The target, ORF066: MTPEQTNALTLIYYYLRQEAADDYETYEHATIKKDGNVEMIEISREQHLEEAMKWAVQEIEKQFKLVPEPNKPTIERN

The starting binder, a nanobody: QVQLQESGGGLVQAGGSLRLSCAASGRSISLYDMGWFRQAPGKEREFVATVIAISGSTVYADFVKGRFTLSRDNAKNMVYLQMNSLKPEDTAVYYCGAARFVNTASGKHYFVYWGQGTQVTVSS

Here is the predicted structure of the unmutated complex.
């Protein structure tokens, strides 16, 4: 592993560990739009954790240059 | 769990400088993308600058044009915004935020913790 990959894994681990230990019910999120303006929304902990998991997967894929499993169907439920 | 408190705002003449500070408690700032935002009266809050936790890279809004420098001190759990060559247009409440950037099809970024803000007023 490169030093960059090791640092990324360490940050992802600590972030996810802290998010799992949180007990907040809701979170305020800000989205930066293309014009630079910020949209404020309140989301549930469930939605917040879903976004955190998506972020972690995307970051791991980027840092380790992974690809999704080949030939796996893109179906949310069977 | 993360609490953020801004300081260093005030009244300054055009062309002057201010250094904003953001004190964090509860968690290490090294775990978050840290950013600065601002909101002038009657306007939407807008992005100023952020530092990406994983890469350490800094991103600035176009209007900054090298006048502002974001820095962090992980040991003190502090984030700073050095503002130089200030203009009346920079007058706003400045907010510190902590986030992760989420890479979606829309390119959305999510800031989840905010400070109370500090007023910067630049007189002409």
């Amino acid at each position: 592993m490169t030093p960059e990959q090791t640092n990324a894994l360490t940050l992802i681990y600590y972030y996810l560990r802290q998010e799992a230990a949180d007990d907040y019910e809701t979170y305020e999120h800000a989205t930066i739009k293309k014009d630079g303006n910020v949209e404020m929304i309140e989301i549930s902990r469930e939605q917040h954790l879903e976004e955190a998991m998506k972020w972690a997967v995307q970051e791991i894929e980027k840092q380790f240059k992974l690809v999704p499993e080949p030939n796996k169907p893109t179906i949310e439920r069977n | 769990q993360v609490q953020l408190q801004e300081s260093g705002g005030g009244l300054v003449q055009a062309g002057g400088s201010l250094r904003l500070s953001c004190a964090a408690s509860g968690r290490s700032i090294s775990l978050y993308d840290m950013g600065w935002f601002r909101q002038a009266p009657g306007k939407e809050r807008e992005f100023v600058a952020t530092v990406i936790a994983i890469s350490g890279s800094t991103v600035y809004a176009d209007f900054v044009k090298g006048r502002f420098t974001l820095s962090r001190d992980n040991a003190k759990n502090m984030v700073y915004l050095q503002m130089n060559s200030l203009k009346p247009e920079d007058t706003a409440v400045y907010y510190c935020g902590a986030a992760r950037f989420v890479n979606t099809a829309s390119g959305k970024h999510y800031f989840v913790y905010w400070g109370q803000g500090t007023q910067v007023t630049v007189s002409s």

The site spanned two kinds of target surface: a helical face bearing Leu11, Tyr15, Glu19 and Trp55, and strands that included Tyr27 to Lys33. At the start, the binder's framework residues Phe37, Glu44, Arg45 and Phe47 gripped the strand side, and Lys108, His109 and Tyr110 of its CDR3 loop lay along target residues 29 to 32. On the helices, binder Leu31 rested on target Tyr14, and binder Ile54 on target Leu11 and Glu59. Residues are numbered sequentially along each chain, not by an antibody scheme.

All structures and changes in binding described here were predicted, not measured. Each variant was made from the best design so far, called the reference, and compared with it.

For L31Y/I54T, the computation gave weaker binding than for the starting design. Binder Leu31 in CDR1 and Ile54 in CDR2 had both laid aliphatic side chains on the target's helices. Tyrosine added bulk at one position and threonine added polarity at the other. Either might have spoiled the fit, but the variant had no reliable pose from which to read new contacts.

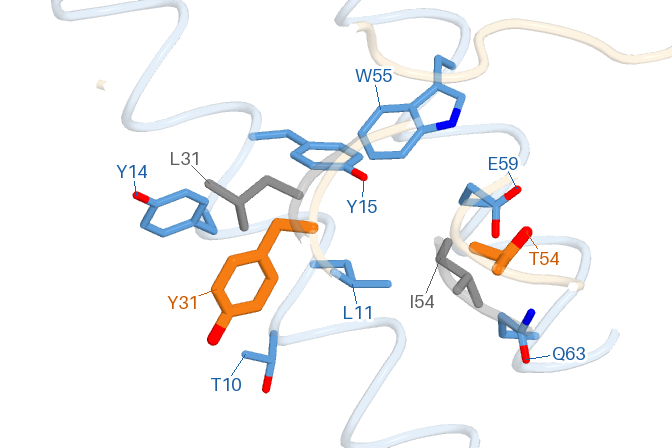
L31Y/I54T near target Leu11, Tyr14, Tyr15 and Glu59, with old side chains in gray, new ones in orange and target residues in blue. These views use one predicted model apiece and draw its polar contacts as dashes; the description keeps to bonds found in a majority of the models.

I'd call N103P/K108R neutral for predicted binding. In CDR3, Asn103 had only grazed target Gln58, and proline made no lasting contact. Arginine at 108 lay against target Thr31 just as lysine had, with the same positive charge. Little changed at the interface, and the starting design remained the reference.

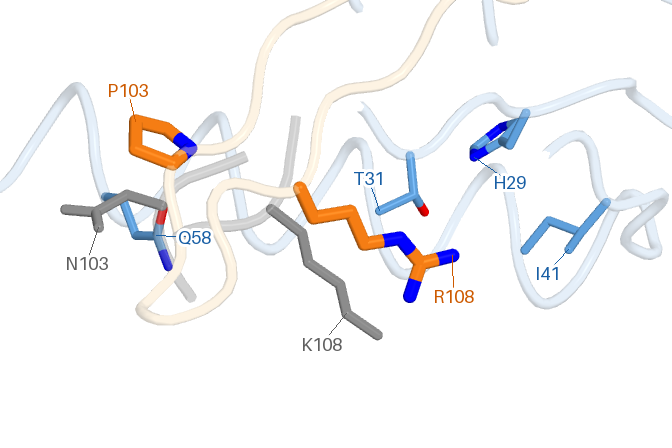
N103P/K108R with target His29, Thr31 and Gln58.

With R100N/Y110W present, the binder's hold was expected to loosen. Its Arg100 had brushed target Tyr15 and Trp55, while its Tyr110 sat against target His29 and Glu51. The variant could not be placed with confidence, so the loss of a long, charged side chain and the arrival of a larger ring were both possible causes.

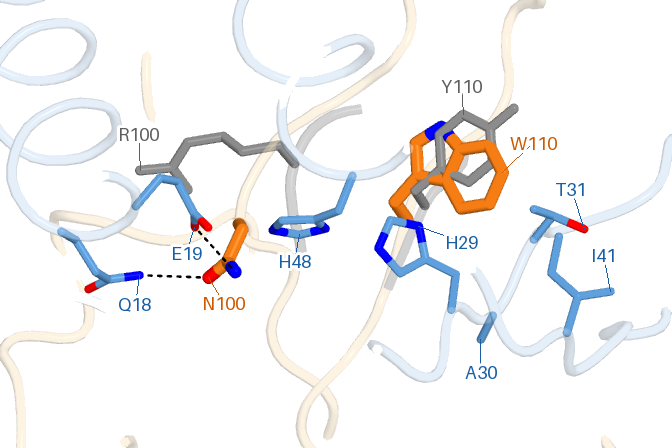
R100N/Y110W with target Gln18, Glu19, His29 and His48.

Predicted binding by the I54F/F101V variant trailed that of the reference. It put a rigid ring where binder Ile54 had met target Leu11 and Glu59, and removed one from CDR3 position 101, which had lightly touched target Trp55. Both positions stayed hydrophobic, hinting that shape mattered too, though no dependable pose emerged.

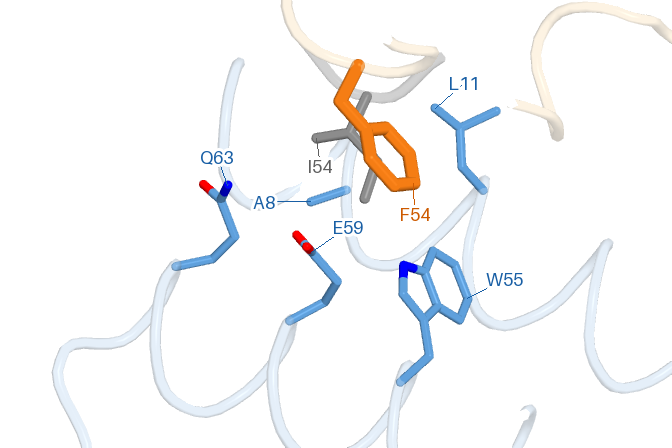
I54F with target Leu11, Trp55 and Glu59.

The computed result for I54V/F111W was weaker binding. Valine is only one carbon short of the isoleucine that had reached target Leu11 and Glu59. Tryptophan enlarged CDR3 Phe111, which had skimmed the target strand at Glu28, His29, Ala30 and Ile32. With the pose uncertain, neither replacement could be singled out.

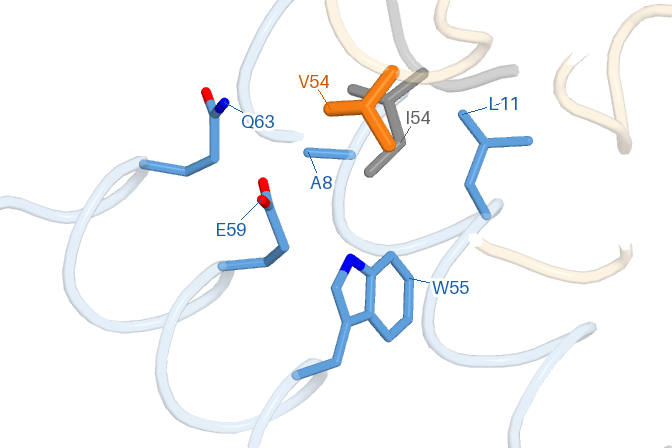
I54V with target Ala8, Leu11, Trp55 and Glu59.

I'd count L31Q/R100L as a loss for predicted binding. Glutamine put a polar amide where binder Leu31 had packed against target Tyr14, and leucine removed the charge at binder position 100, near target Tyr15 and Trp55. Either site may have disliked its change in polarity, but the model settled on no convincing pose.

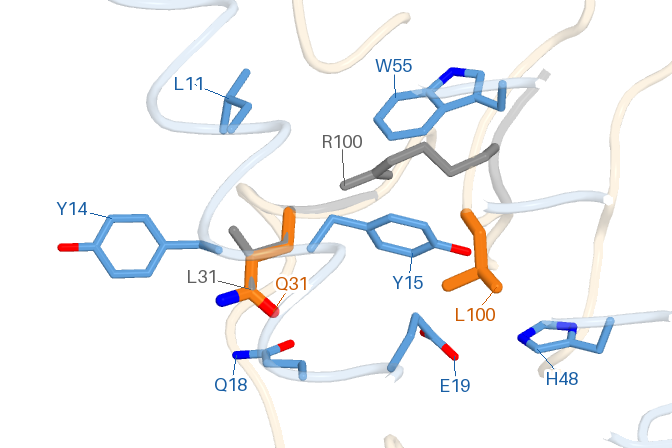
L31Q/R100L laid onto the earlier design's pose, with target Tyr14, Tyr15, Gln18 and Glu19.

Given Y110T/Y113F, the binder's grip was predicted to stay about the same. The small threonine at 110 kept contact with target His29 but no longer reached Glu51. Meanwhile binder Phe113 settled against target Tyr24, which the tyrosine had scarcely touched, and binder Trp114 gained a hydrogen bond to target Glu28. The gains may have offset the loss, and the reference was unchanged.

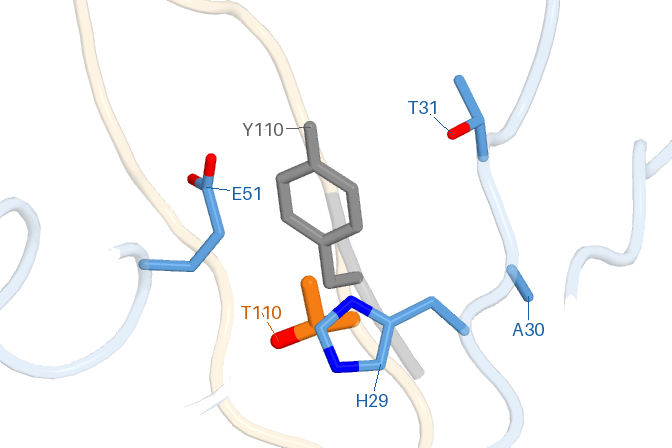
Y110T with target His29, Ala30, Thr31 and Glu51.

Modelled binding by the L31S/R100L/F101W variant fell below that of the reference. Serine removed most of the side chain that had met target Tyr14, while the CDR3 replacements took away a charge and enlarged a ring near target Trp55. No trustworthy pose was found. Every variant so far that changed binder Leu31 or Arg100 had fared worse, though always with another replacement alongside.

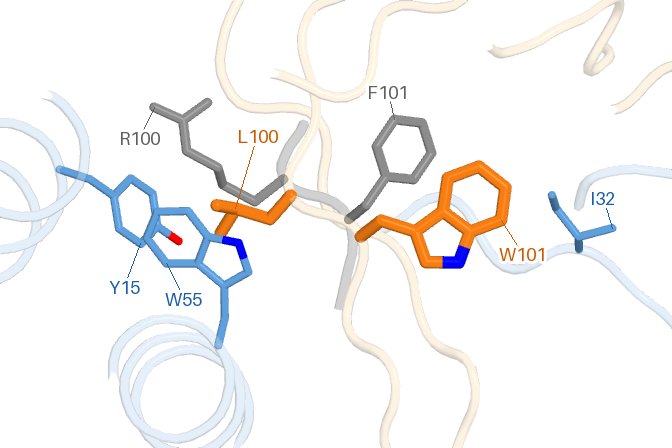
R100L/F101W with target Tyr15, Ile32 and Trp55.

For V102T/H109W/Y110F, the computation gave tighter binding. Binder His109 had packed only on target Ile32, whereas tryptophan covered both Ala30 and Ile32 and formed a backbone hydrogen bond with Ala30. Phe110 kept the tyrosine's contacts with target His29 and Glu51, and Thr102, like the valine, just grazed target Trp55.

Nearby, binder Phe111 gained packing on target Tyr24 and Tyr27 and a backbone hydrogen bond with Glu28. Binder Arg27 and Lys108 lost their packing on target Gln18 and Thr31, respectively. Exposed strands offer backbone groups for pairing, and CDR3 plausibly benefited from using them, although no single replacement could take the credit. This variant became the reference.

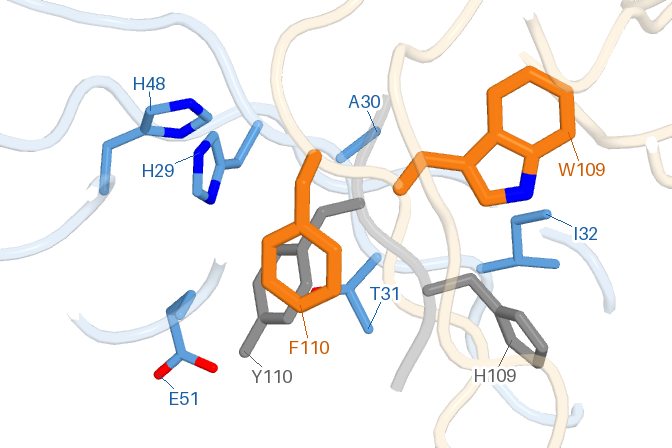
H109W/Y110F with target His29, Ala30, Ile32 and Glu51.

I'd call F101Y/F111P a winner for predicted binding. In the new reference, binder Phe101 lay among target Tyr15, His48, Glu51, Ala52 and Trp55. Tyrosine kept Tyr15, Ala52 and Trp55 and reached Glu19, with which it formed a hydrogen bond. Its hydroxyl seemed well suited to an aromatic pocket with an acid at the rim.

Proline at 111 gave up target Tyr24 and the backbone bond with Glu28, but nestled against Tyr27 and His48, as proline rings often do with aromatics. The backbones of binder Arg100 and Thr102 also gained hydrogen bonds to target Tyr15 and Trp55, respectively, and binder Phe110 reached target Ala52. Both replacements were carried forward.

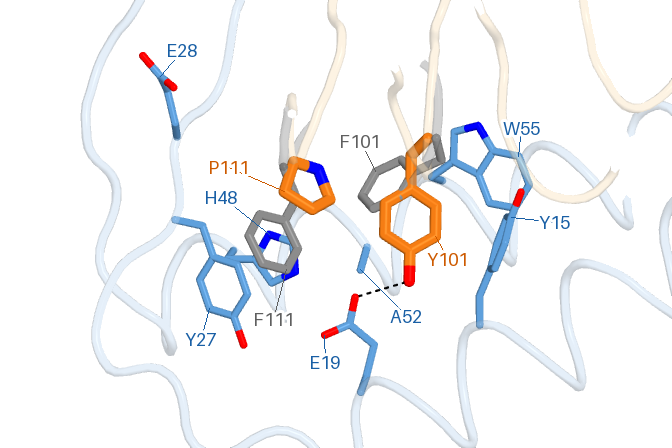
F101Y/F111P with target Tyr15, Glu19, Tyr27, His48 and Trp55.

Once Y101T/V112Y was introduced, the binder's hold was expected to loosen greatly. Thr101 hydrogen-bonded to target Tyr15 and still met Trp55, but lost Glu19 and Ala52. Binder Val112 had paired with the backbone of target Glu28 and packed on Glu28 and Ala30; tyrosine left these for Glu19 and His48. Binder Phe110 and Pro111 also lost packing. The new hydrogen bonds apparently could not make up for an emptier pocket and a disturbed strand pairing.

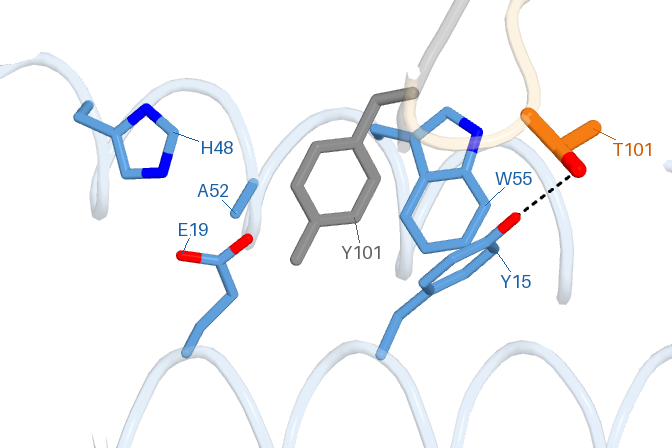
Y101T with target Tyr15, Glu19, Ala52 and Trp55.

Predicted binding by the L31I/N103P variant lagged far behind that of the reference. Binder Leu31 now packed on target Leu11, with a backbone hydrogen bond to Tyr15. Isoleucine touched Leu11, Tyr14 and Tyr15 but lacked that bond, while Pro103, like the asparagine, hardly met target Gln58.

Although binder Phe110 gained packing on the strand, binder Arg100 lost its backbone bond to target Tyr15 and binder Tyr101 lost target Glu19. Isoleucine branches closer to the backbone than leucine and may have shifted this network. N103P had been tolerated in an earlier pair, but it could have strained the altered loop.

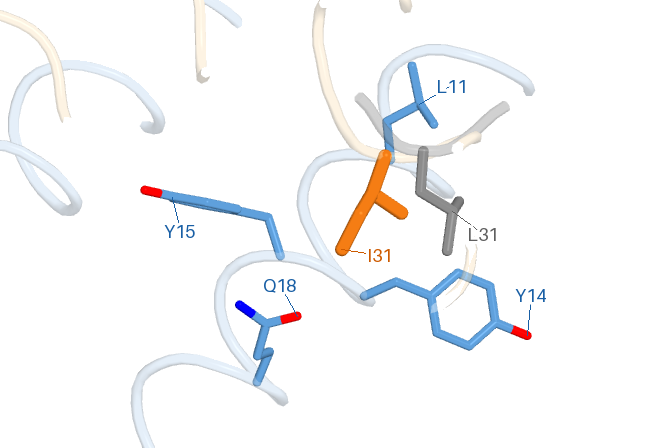
L31I with target Leu11, Tyr14, Tyr15 and Gln18.

The computed outcome for D33S/S106T was tighter binding. Neither aspartate nor serine at CDR1 position 33 made steady contact with the target, and threonine at CDR3 position 106 only brushed target Thr31 and Ile32, as serine had. The contacts did not explain the gain. Removing a negative charge or steadying a loop might have helped indirectly. This variant became the reference.

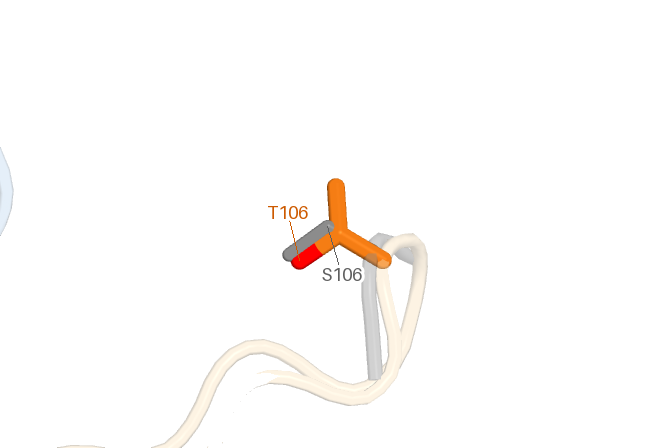
S106T, with no target residue close enough to be drawn.

I'd call S30D/P111L a heavy loss for predicted binding. Binder position 30 only grazed target Leu11 before and after, and Leu111 kept the proline's partners, target Tyr27 and His48. The losses fell on its neighbours: binder Phe110 left target Ala52, and binder Val112 stopped packing on target Glu28 and Ala30. Proline's constrained backbone may have held them in place, although the added charge in CDR1 could also have contributed.

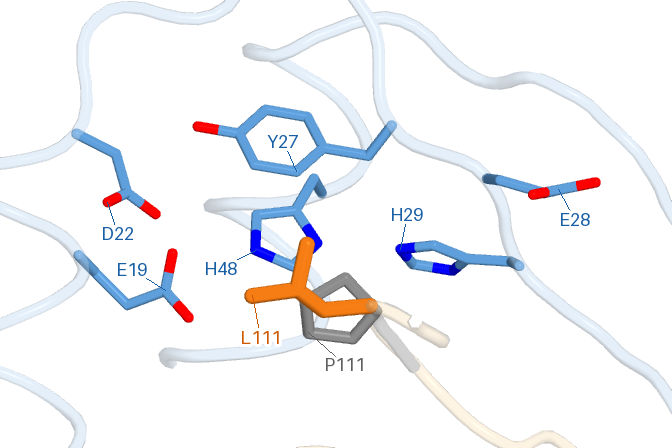
P111L with target Tyr27, Glu28, His29 and His48.

With Y101L/Y113F in place, the binder's grip was predicted to slacken. Leucine touched the same target residues as binder Tyr101 but could not hydrogen-bond to Glu19, and position 113 had no steady contact in either form. Binder Phe110 and Val112 gained some packing, while binder Ile54 lost target Trp55 and Glu59 and a backbone bond to Asn7. This suggested that hydrophobic filling alone was not enough at 101.

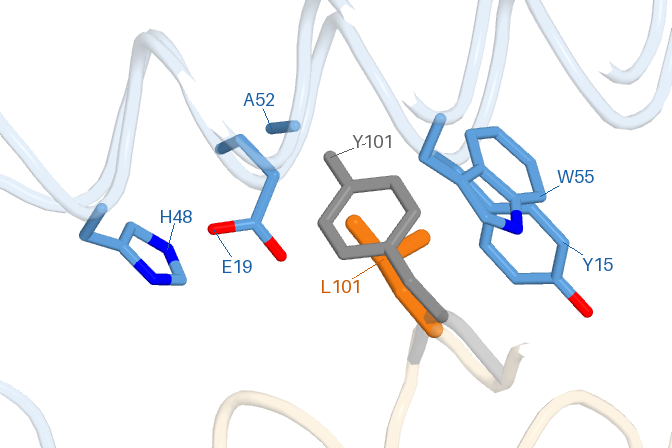
Y101L with target Tyr15, Glu19, Ala52 and Trp55.

Modelled binding by the Y101F/W109H/P111F variant fell well short of that of the reference. These replacements restored the starting residues. Phe101 traded target Tyr15 and Glu19 for His48 and Glu51, His109 lost both its packing and its backbone bond with target Ala30, and Phe111 merely skimmed the strand. The binder's Gln1, Ile54 and Arg100 each lost a hydrogen bond too, despite new contacts with target Gln18 and Glu19 elsewhere. The result supported the importance of Tyr101, Trp109 and Pro111 as a group.

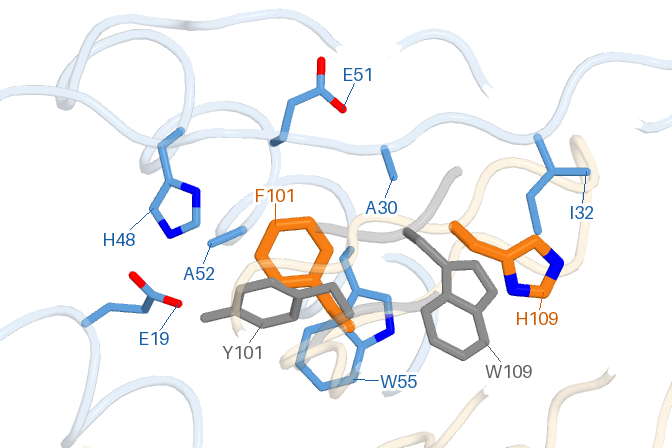
Y101F/W109H with target Glu19, Ala30, Ile32, His48 and Trp55.

For K108W/F110L, the computation gave much weaker binding. Binder position 108 stayed on the fringe of target Ala30 and Thr31, so tryptophan brought bulk and removed a charge without gaining real packing. Binder Phe110 had bridged target His29 on the strand to Glu51 and Ala52 on the helix, whereas leucine reached only His29. That bridge may have mattered in this reference, but a small residue at 110 had been tolerated earlier alongside Y113F, so K108W could have been responsible too.

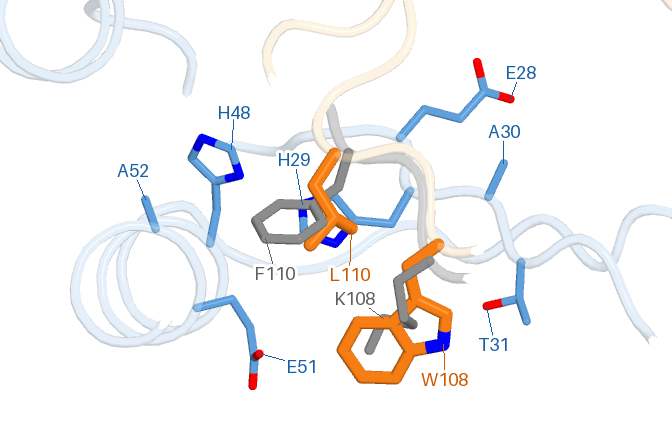
K108W/F110L with target His29, Thr31, Glu51 and Ala52.

I'd count I54T/G107Y as a setback for predicted binding. Binder Thr54 kept the backbone bond to target Asn7 and the packing on Leu11 and Trp55, but lost Glu59. Binder Tyr107 kept the glycine's backbone pairing with target Ile32 and added packing there. The smaller, more polar residue at 54 was a plausible cause, as was the loss of glycine's backbone freedom.

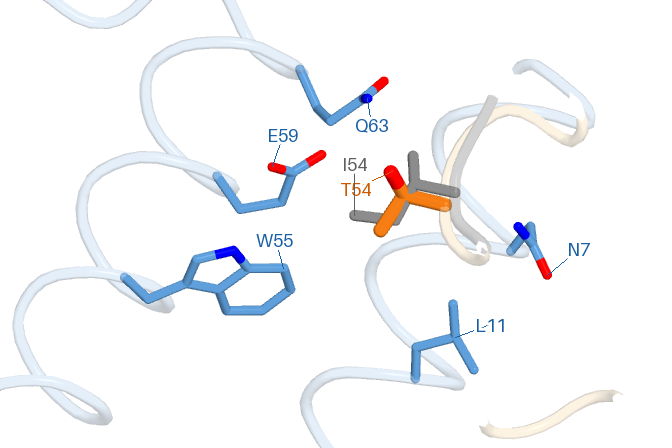
I54T with target Asn7, Leu11, Trp55 and Glu59.

Given I54N/V112R, the binder's hold was expected to loosen sharply. Asparagine put an amide where binder Ile54 had covered target Leu11 and Trp55, and arginine put a long, charged chain where binder Val112 had fitted against target Glu28 and Ala30. Both looked like poor matches for these snug contacts, but the variant yielded no reliable pose to confirm it.

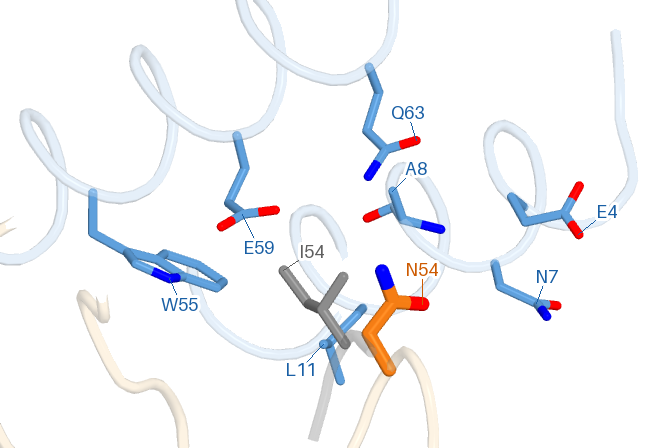
I54N with target Asn7, Leu11, Trp55 and Glu59.

The best design overall carried D33S/F101Y/V102T/S106T/H109W/Y110F/F111P. It was predicted to bind far better than the starting design, with a confidently modelled interface.

Its sequence: QVQLQESGGGLVQAGGSLRLSCAASGRSISLYSMGWFRQAPGKEREFVATVIAISGSTVYADFVKGRFTLSRDNAKNMVYLQMNSLKPEDTAVYYCGAARYTNTATGKWFPVYWGQGTQVTVSS

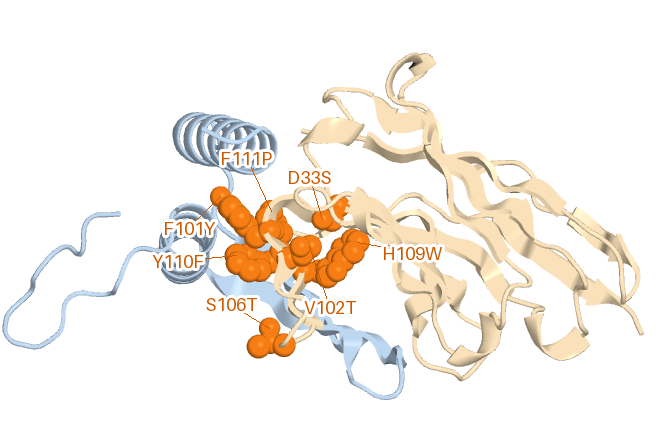
The whole final complex, with the target in pale blue, the binder in pale orange and the side chains that differ from the start as orange spheres.

Taken together, the predictions favored a binder whose CDR3 engaged the target's helices and strand at once. On the helices, they favored tyrosine at binder position 101, with its ring among target Tyr15, Ala52 and Trp55 and a hydrogen bond to Glu19. Beside it, binder Arg100 ended up forming salt bridges with target Glu19 and Asp22. Binder Leu31 and Ile54 supplied aliphatic packing, on target Tyr14 and on Leu11, Trp55 and Glu59, respectively.

Along the strand, they favored backbone pairing of binder Gly107, Trp109 and Val112 with target Ile32, Ala30 and Glu28. The preferred side chains were a broad ring at 109, phenylalanine bridging strand and helix at 110, proline against target Tyr27 and His48 at 111, and a compact hydrophobic residue at 112. The binder's framework residues Phe37, Glu44, Arg45 and Phe47, never varied, held target Ile32 and Gly36 to Val38. Binder Ser33 and Thr106 were favored as a pair for reasons the contacts did not reveal.

The predictions argued against replacing binder Leu31, Ile54 or Arg100, even conservatively at the first two, against giving up Tyr101 or Pro111, and against bulky or charged residues at 112. Since replacements always came in groups, these cautions rested on recurring patterns rather than isolated tests. Above all, they favored keeping CDR3 seated as a whole, because a replacement could keep its own contacts while its neighbours lost theirs.